# Nanobody substitutions against a BrnT family toxin

The target is a bacterial BrnT family toxin.

Target sequence: MSFEQAAEAFFDPFLKIIDASQRDETRDAMIGRDDIGRLLFVVHLLFEDDGIRLISARRATREERRFYENE

Starting nanobody: QVQLQESGGGVVGPGGSLRLACAFSGRTSGITGVAWFRQTPGEERDFVAAISRRTGSASYGDFVEGRFTITRDNAKNTVNLQMNFLKPEDTADYYCAALDLLSPDYLRLYWGQGTQVTVSS

Predicted structure:
């Protein structure tokens, strides 16, 4: 999916942020719904100036959906 | 750079209607989504509504309960929030925000300065 579509999931008021760091890279993951209701898992870096660099975006897994729905 | 300007706020009685507008100008080609938030003093901003500039799909905060409608006019670079059946608890500063995709993998959030909505008996 495109990062243009994934970007809109950051307006989901119920989004969840989790630590997605691997090795020596500090990253966050966002689980949120896009503009057509798909639940996405978006790995990104968040900057102080409200900037966000997108690294990857995919549909959330069943386990990630359960996390989103129960937290 | 993107500039946002809200308008349409004011004072209205309970059950009344207001139409807010968010006009964006400058380099607007990367804007993917526009949202409205609201804030009362001392509280966090609450999500009101969002709309995709690409598809026009809209979403709403739970408290909206079908009373508000967000719409877009891409040709005029505006997004509007029609607010009906207003209640005193809708009193707040209303802010528009835009997600701007500055490059293929980098986005930034921009905020307007806000417009006050007051619902009083």
């Amino acid at each position: 999916m495109s990062f243009e579509q994934a970007a809109e999931a950051f307006f989901d008021p119920f989004l969840k942020i989790i630590d997605a760091s691997q090795r020596d890279e500090t990253r966050d993951a966002m689980i949120g719904r896009d503009d057509i209701g798909r639940l996405l898992f978006v790995v990104h870096l968040l900057f102080e100036d409200d900037g966000i660099r997108l690294i990857s975006a995919r549909r959330a897994t069943r386990e990630e959906r359960r996390f989103y729905e129960n937290e | 750079q993107v500039q946002l300007q809200e308008s349409g706020g004011g004072v209205v009685g309970p059950g009344g209607s207001l139409r807010l507008a968010c006009a964006f100008s400058g380099r607007t080609s990367g804007i993917t989504g526009v949202a409205w938030f609201r804030q009362t003093p001392g509280e966090e901003r609450d999500f009101v509504a969002a709309i995709s500039r690409r598809t026009g799909s809209a979403s709403y905060g739970d408290f909206v309960e079908g009373r508000f409608t967000i719409t877009r006019d891409n040709a005029k670079n505006t997004v509007n929030l029609q607010m009906n059946f207003l209640k005193p608890e809708d009193t707040a500063d209303y802010y528009c925000a835009a997600l701007d995709l500055l490059s293929p993998d980098y986005l930034r959030l921009y905020w307007g300065q806000g417009t006050q909505v007051t619902v009083s008996s």

All structures here are predicted, and every binding outcome is computed from them rather than measured.

## S52->H + L99->V

With S52->H + L99->V, predicted affinity is far lower than for the starting design, the first template. In the template, CDR2's S52 hydrogen-bonds to target E8 and D35, while CDR3's L99 rests against target F11. The candidate has no reliable modelled placement, so the cause stays open.

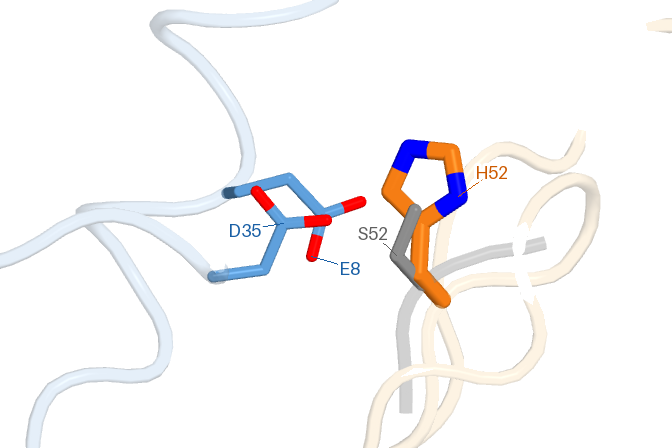
S52->H beside target E8 and D35, with the old side chain gray, the new one orange and target residues blue. Each close-up shows one of several predicted models, with close polar atoms joined by dashes; the text counts only contacts that most of the models share.

## D105->T + Y106->V

D105->T + Y106->V in CDR3 is predicted to weaken binding. Binder D105 forms a salt bridge with target R53, and Y106 covers target F47, G51, I52 and R53. Losing charge or bulk could matter, but the new contacts are uncertain.

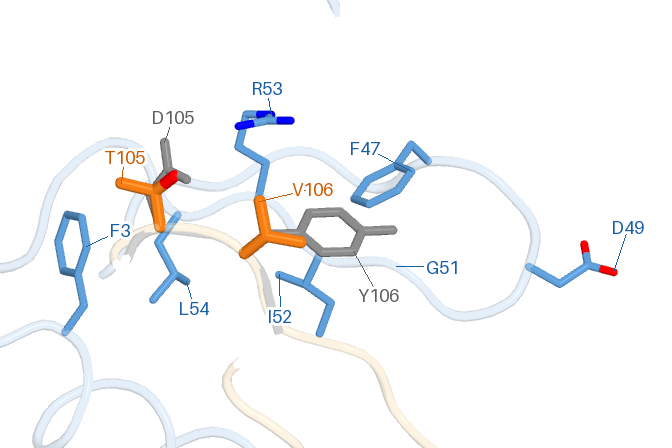
D105->T + Y106->V near target F3, F47 and R53.

## L99->V + R108->L

L99->V + R108->L is expected to hurt badly. It shortens the side chain touching target F11 and removes the CDR3 charge that pairs with target D49. No dependable pose emerges, and either substitution could be responsible.

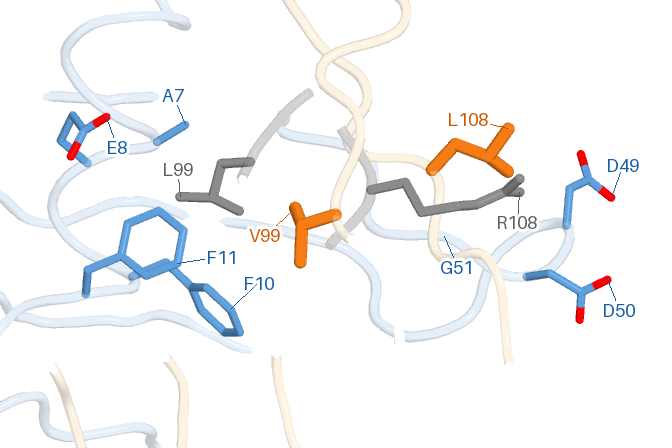
L99->V + R108->L with target F11, D49 and D50.

## L99->I + Y106->M

The modelled interaction gets weaker with L99->I + Y106->M. Both new side chains are hydrophobic, which suggests that this alone is insufficient opposite target F11 and F47, though the candidate's placement is unresolved.

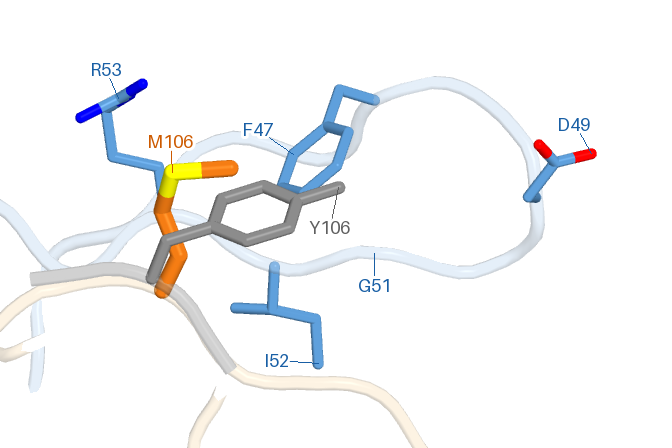
Y106->M beside target F47 and R53.

## S57->N + P104->V

S57->N + P104->V is predicted to be tolerated, without gain, so the template stays. In CDR2, N57 keeps serine's hydrogen bond to the target D35 backbone but loses its packing there. In CDR3, valine only grazes target F3, as proline does.

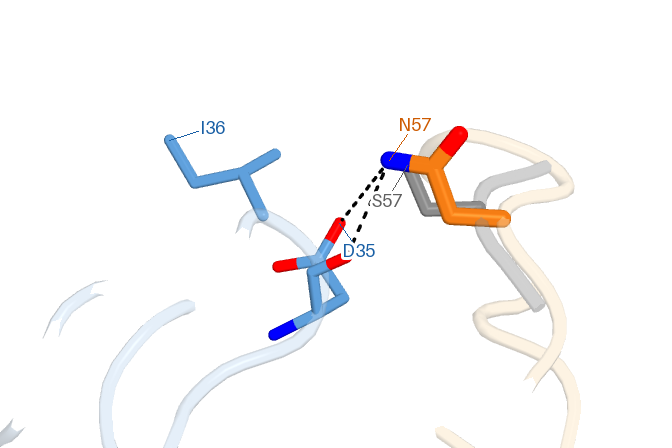
S57->N near target D35 and I36.

## V34->L + Y106->E

Predicted affinity is lower for V34->L + Y106->E. CDR1 position 34 hardly reaches target F11 either way. Binder E106 retains only target F47 among tyrosine's partners, while R108 moves its salt bridge from target D49 to D50. A carboxylate may be poorly suited to this partly hydrophobic patch with acidic neighbors.

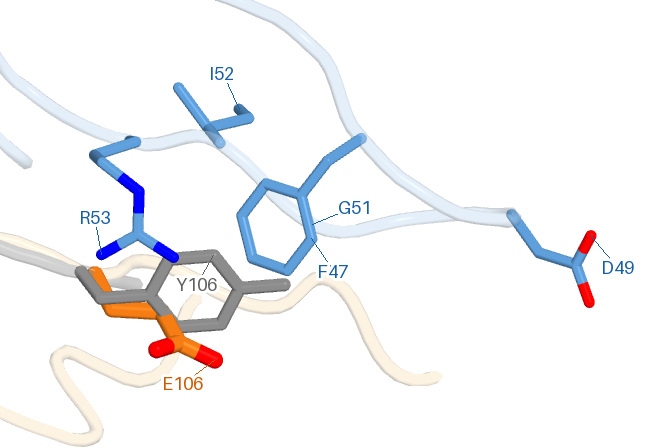
Y106->E against target F47, G51, I52 and R53.

## L99->Y + Y106->F

L99->Y + Y106->F is predicted to be damaging. A larger ring replaces the leucine against target F11, and the ring on target F47 loses its hydroxyl. Crowding at binder position 99 is plausible, but no trustworthy pose confirms it.

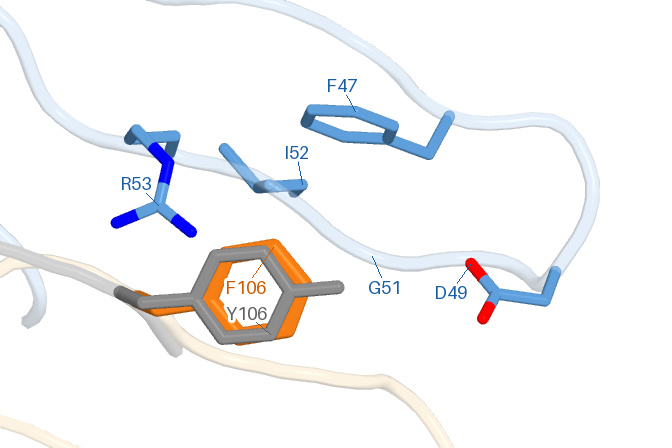
Y106->F beside target F47 and R53.

## Y106->R + L109->F

Y106->R + L109->F is expected to hurt. It introduces a positive charge where tyrosine meets target R53 and enlarges the CDR3 leucine touching target F11. Repulsion is possible, although the candidate cannot be placed with confidence.

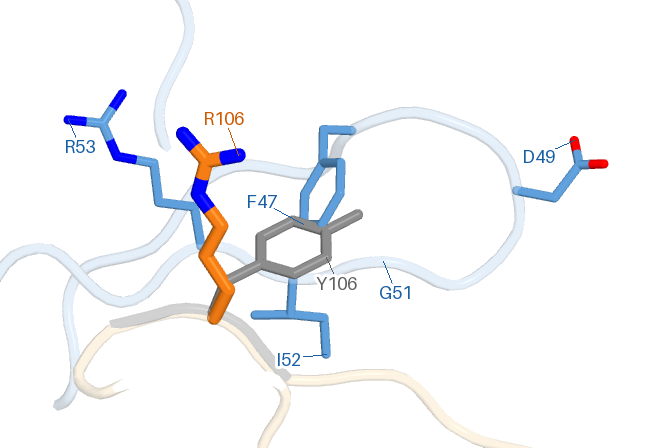
Y106->R near target F47, D49 and R53.

## T32->K + S52->G

Predicted affinity is about unchanged with T32->K + S52->G, which is not kept. In CDR1, K32 adds a salt bridge to threonine's contact with target E4. Binder G52 gives up the hydrogen bonds to target E8 and D35, and binder S57 also releases D35. Gain and loss may cancel.

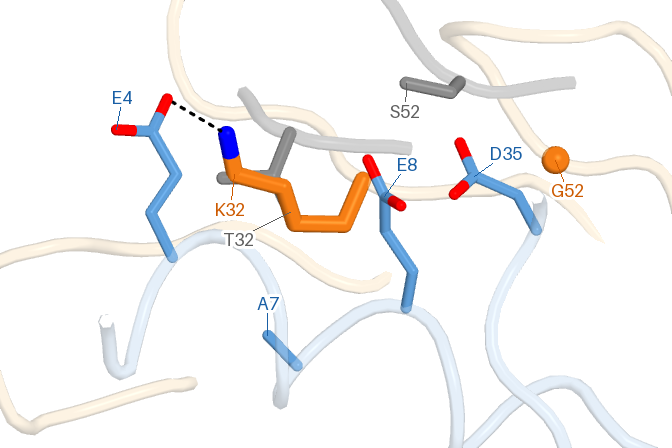
T32->K + S52->G with target E4, E8 and D35.

## R54->P + Y106->W

The modelled interaction gets much weaker with R54->P + Y106->W. Proline removes CDR2's salt bridge to target D35 and restricts the backbone, while tryptophan needs more room at target F47. Without a credible pose, both remain suspects.

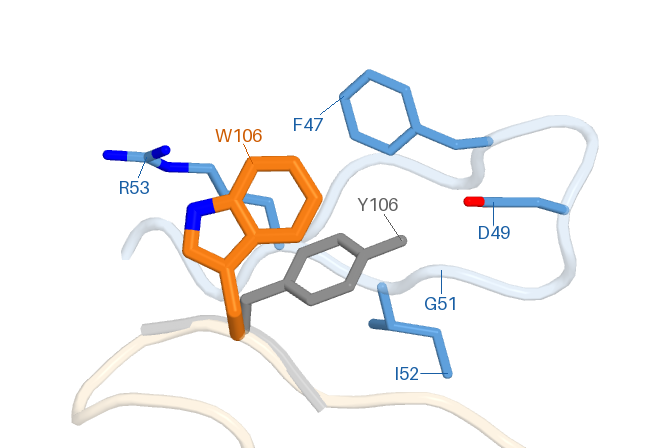
Y106->W beside target F47 and R53.

## T32->I + S52->R

T32->I + S52->R is predicted to strengthen binding and becomes the template. Where threonine touches target E4, isoleucine meets the hydrophobic A7 and F11. Binder R52 lies along target E8, F11 and D35, forming a salt bridge with E8. Together, these contacts apparently outweigh the hydrogen bonds that binder T55 and S57 lose to target D35.

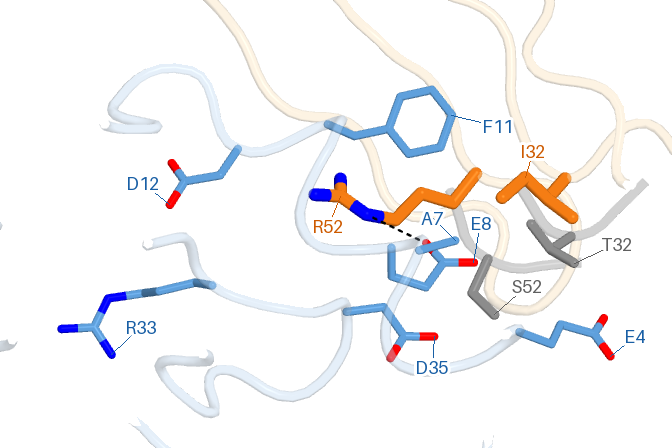
T32->I + S52->R among target A7, E8, F11 and D35.

## G33->A + Y106->F

G33->A + Y106->F lowers predicted affinity. In CDR1, A33 gains packing against target F11, and in CDR3, F106 keeps tyrosine's partners. However, binder I32 and R52 both lose target F11, and R52 loses its salt bridge to target E8, which may explain the decline.

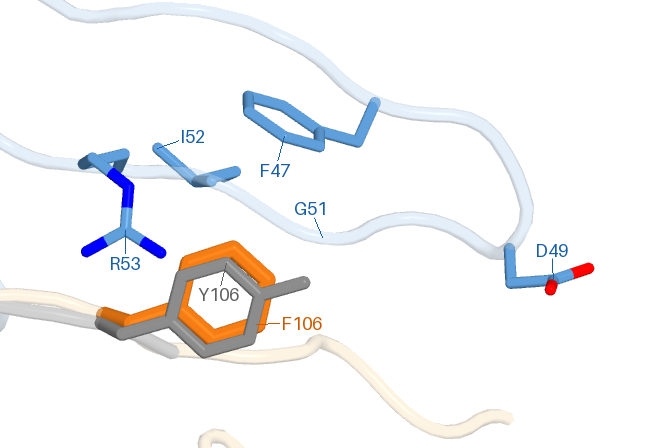
Y106->F against target F47, G51, I52 and R53.

## G33->F + L99->M

G33->F + L99->M leaves the modelled interaction about as strong and is not carried forward. Binder F33 reaches target F10 and F11, while M99 largely gives up leucine's hold on them. One position seems to take over the other's hydrophobic role.

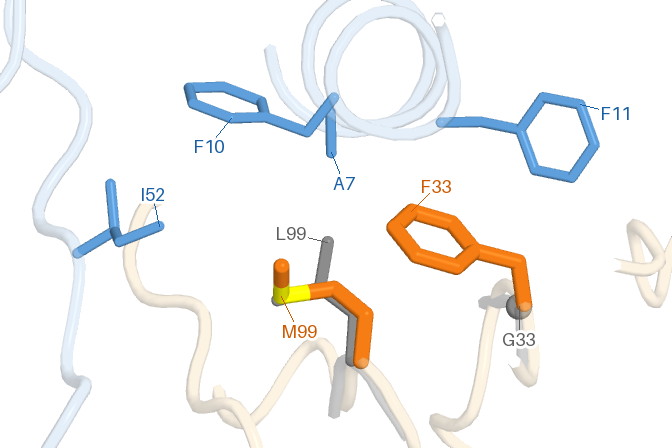
G33->F + L99->M near target F10 and F11.

## A50->I + L107->H

A50->I + L107->H is predicted to be severely damaging. In the template, CDR2's small A50 sits against target F11, and CDR3's L107 nestles among target A7, I52 and L54. Extra bulk at the first site or polarity at the second could interfere, but the candidate's pose is uncertain.

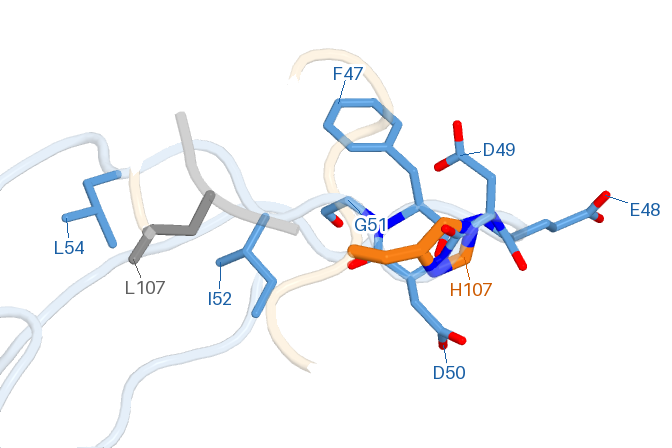
L107->H, laid onto the template's pose, near target I52 and L54.

## Y106->F + L109->F

Predicted affinity is higher with Y106->F + L109->F, and both enter the template. Binder F106 preserves tyrosine's contacts, while F109 keeps the backbone hydrogen bond to target D50 and adds packing against target I52. The salt bridge to target E8 passes from binder R52 to R54. The added hydrophobic contact may contribute, but neither substitution is tested alone.

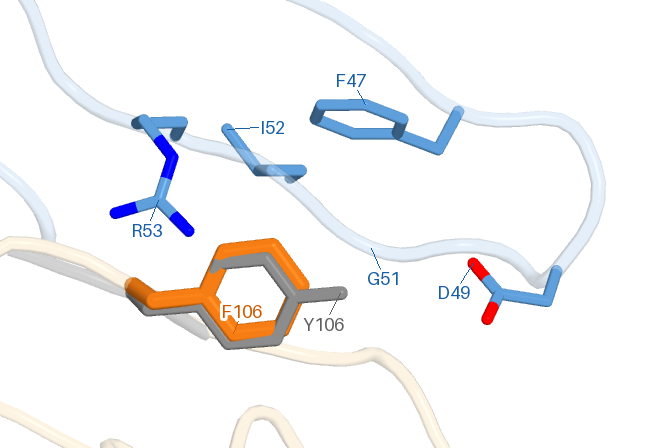
Y106->F with target F47, G51, I52 and R53.

## T55->I + F106->L

T55->I + F106->L is expected to help and is carried forward. In CDR2, I55 hydrogen-bonds to target D35 through its backbone and extends threonine's packing to target I36. Binder I32 also gains target E8 and F11. Binder L106 touches only target F47, so the ring's broader coverage appears dispensable in this setting.

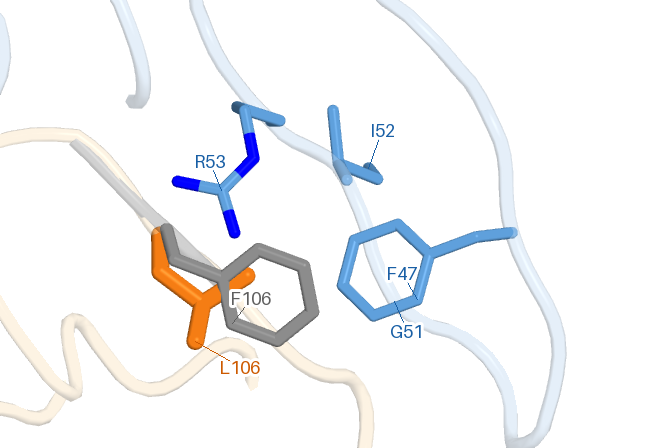
F106->L beside target F47 and R53.

## R52->M + L99->W

Predicted affinity is much lower with R52->M + L99->W. Methionine still lies against target F11 and D35 but cannot supply arginine's hydrogen bonds to the backbone of target E8 and R33. Binder W99 keeps target F11 and loses A7. Both the missing bonds and the added bulk could contribute.

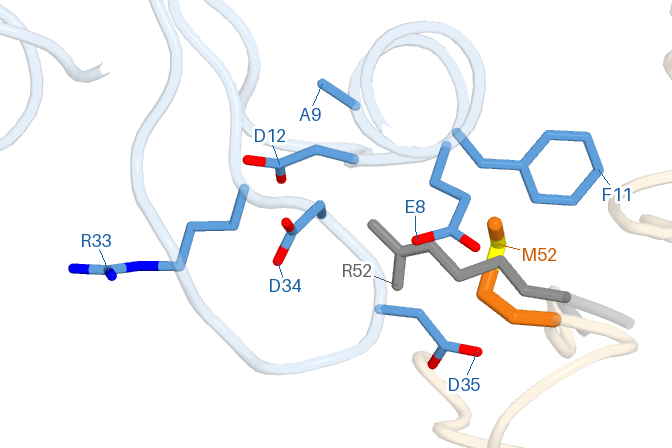
R52->M among target E8, F11, R33 and D35.

## G33->L + L106->P

G33->L + L106->P is predicted to weaken binding sharply. Leucine adds bulk where glycine just brushes target F11. Proline replaces the leucine on target F47 and might distort the backbone pairing of neighboring binder D105 and L107, though no reliable pose shows this.

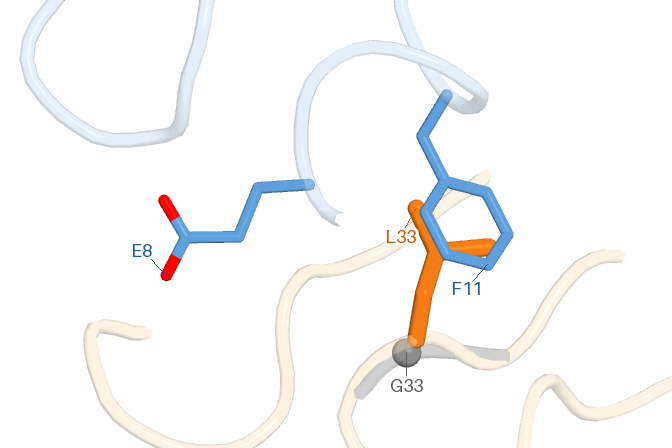
G33->L, laid onto the template's pose, near target E8 and F11.

## R52->Q + G56->V

The modelled interaction gets far weaker with R52->Q + G56->V. Binder Q52 keeps the hydrogen bond to the target E8 backbone and the contact with F11, but loses target R33 and D35. In CDR2, V56 loses glycine's backbone bond to target D35, so a looser grip there is a plausible cause.

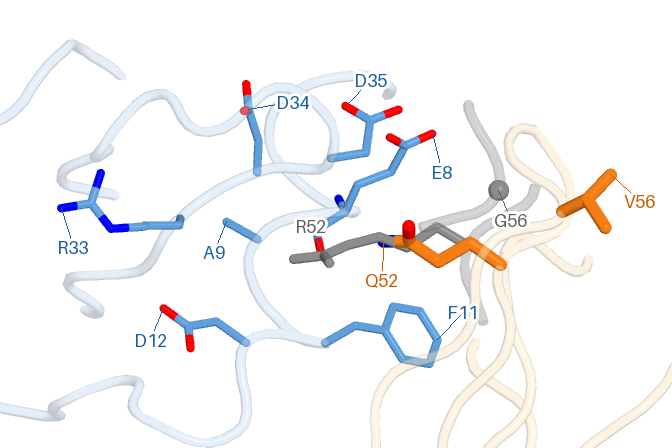
R52->Q + G56->V near target E8, R33 and D35.

## T32->I + S52->R + T55->I + Y106->L + L109->F

The best design overall carries these substitutions, with a confidently modelled interface and far higher predicted affinity than the start.

Final sequence: QVQLQESGGGVVGPGGSLRLACAFSGRTSGIIGVAWFRQTPGEERDFVAAIRRRIGSASYGDFVEGRFTITRDNAKNTVNLQMNFLKPEDTADYYCAALDLLSPDLLRFYWGQGTQVTVSS

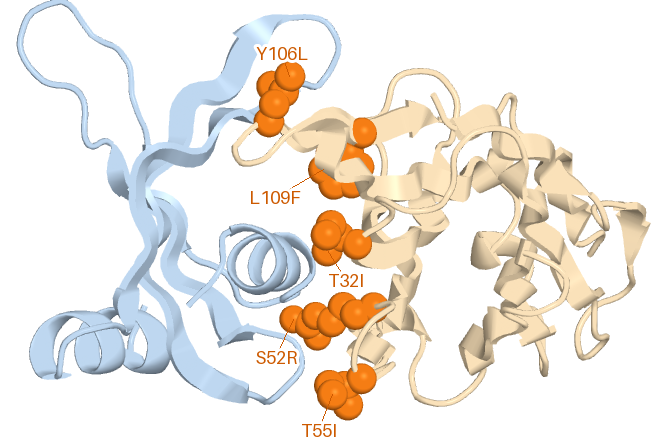
The final complex, with the target pale blue, the binder pale orange and side chains that differ from the start as orange spheres.

The predictions favor hydrophobic cover for target A7, F10, F11 and I52, supplied by binder I32, L99, L107 and F109, with small alanines at 35 and 50. Around the acidic target E8 and D35, they favor arginines at binder 52 and 54 and backbone hydrogen bonds from CDR2, including G56, with I55 reaching target I36. In CDR3, binder 105, 107 and 109 pair backbone to backbone with target L54, I52 and D50, while D105 meets target R53 and a leucine at 106 suffices against target F47.

The predictions disfavor candidates that replace binder R52 with methionine or glutamine, put proline at 54 or 106, place a charge at 106, or introduce beta-branched or aromatic residues at 99. The same holds for bulk at 50 combined with histidine at 107. Every substitution comes with a partner, so these preferences for individual positions remain inferences.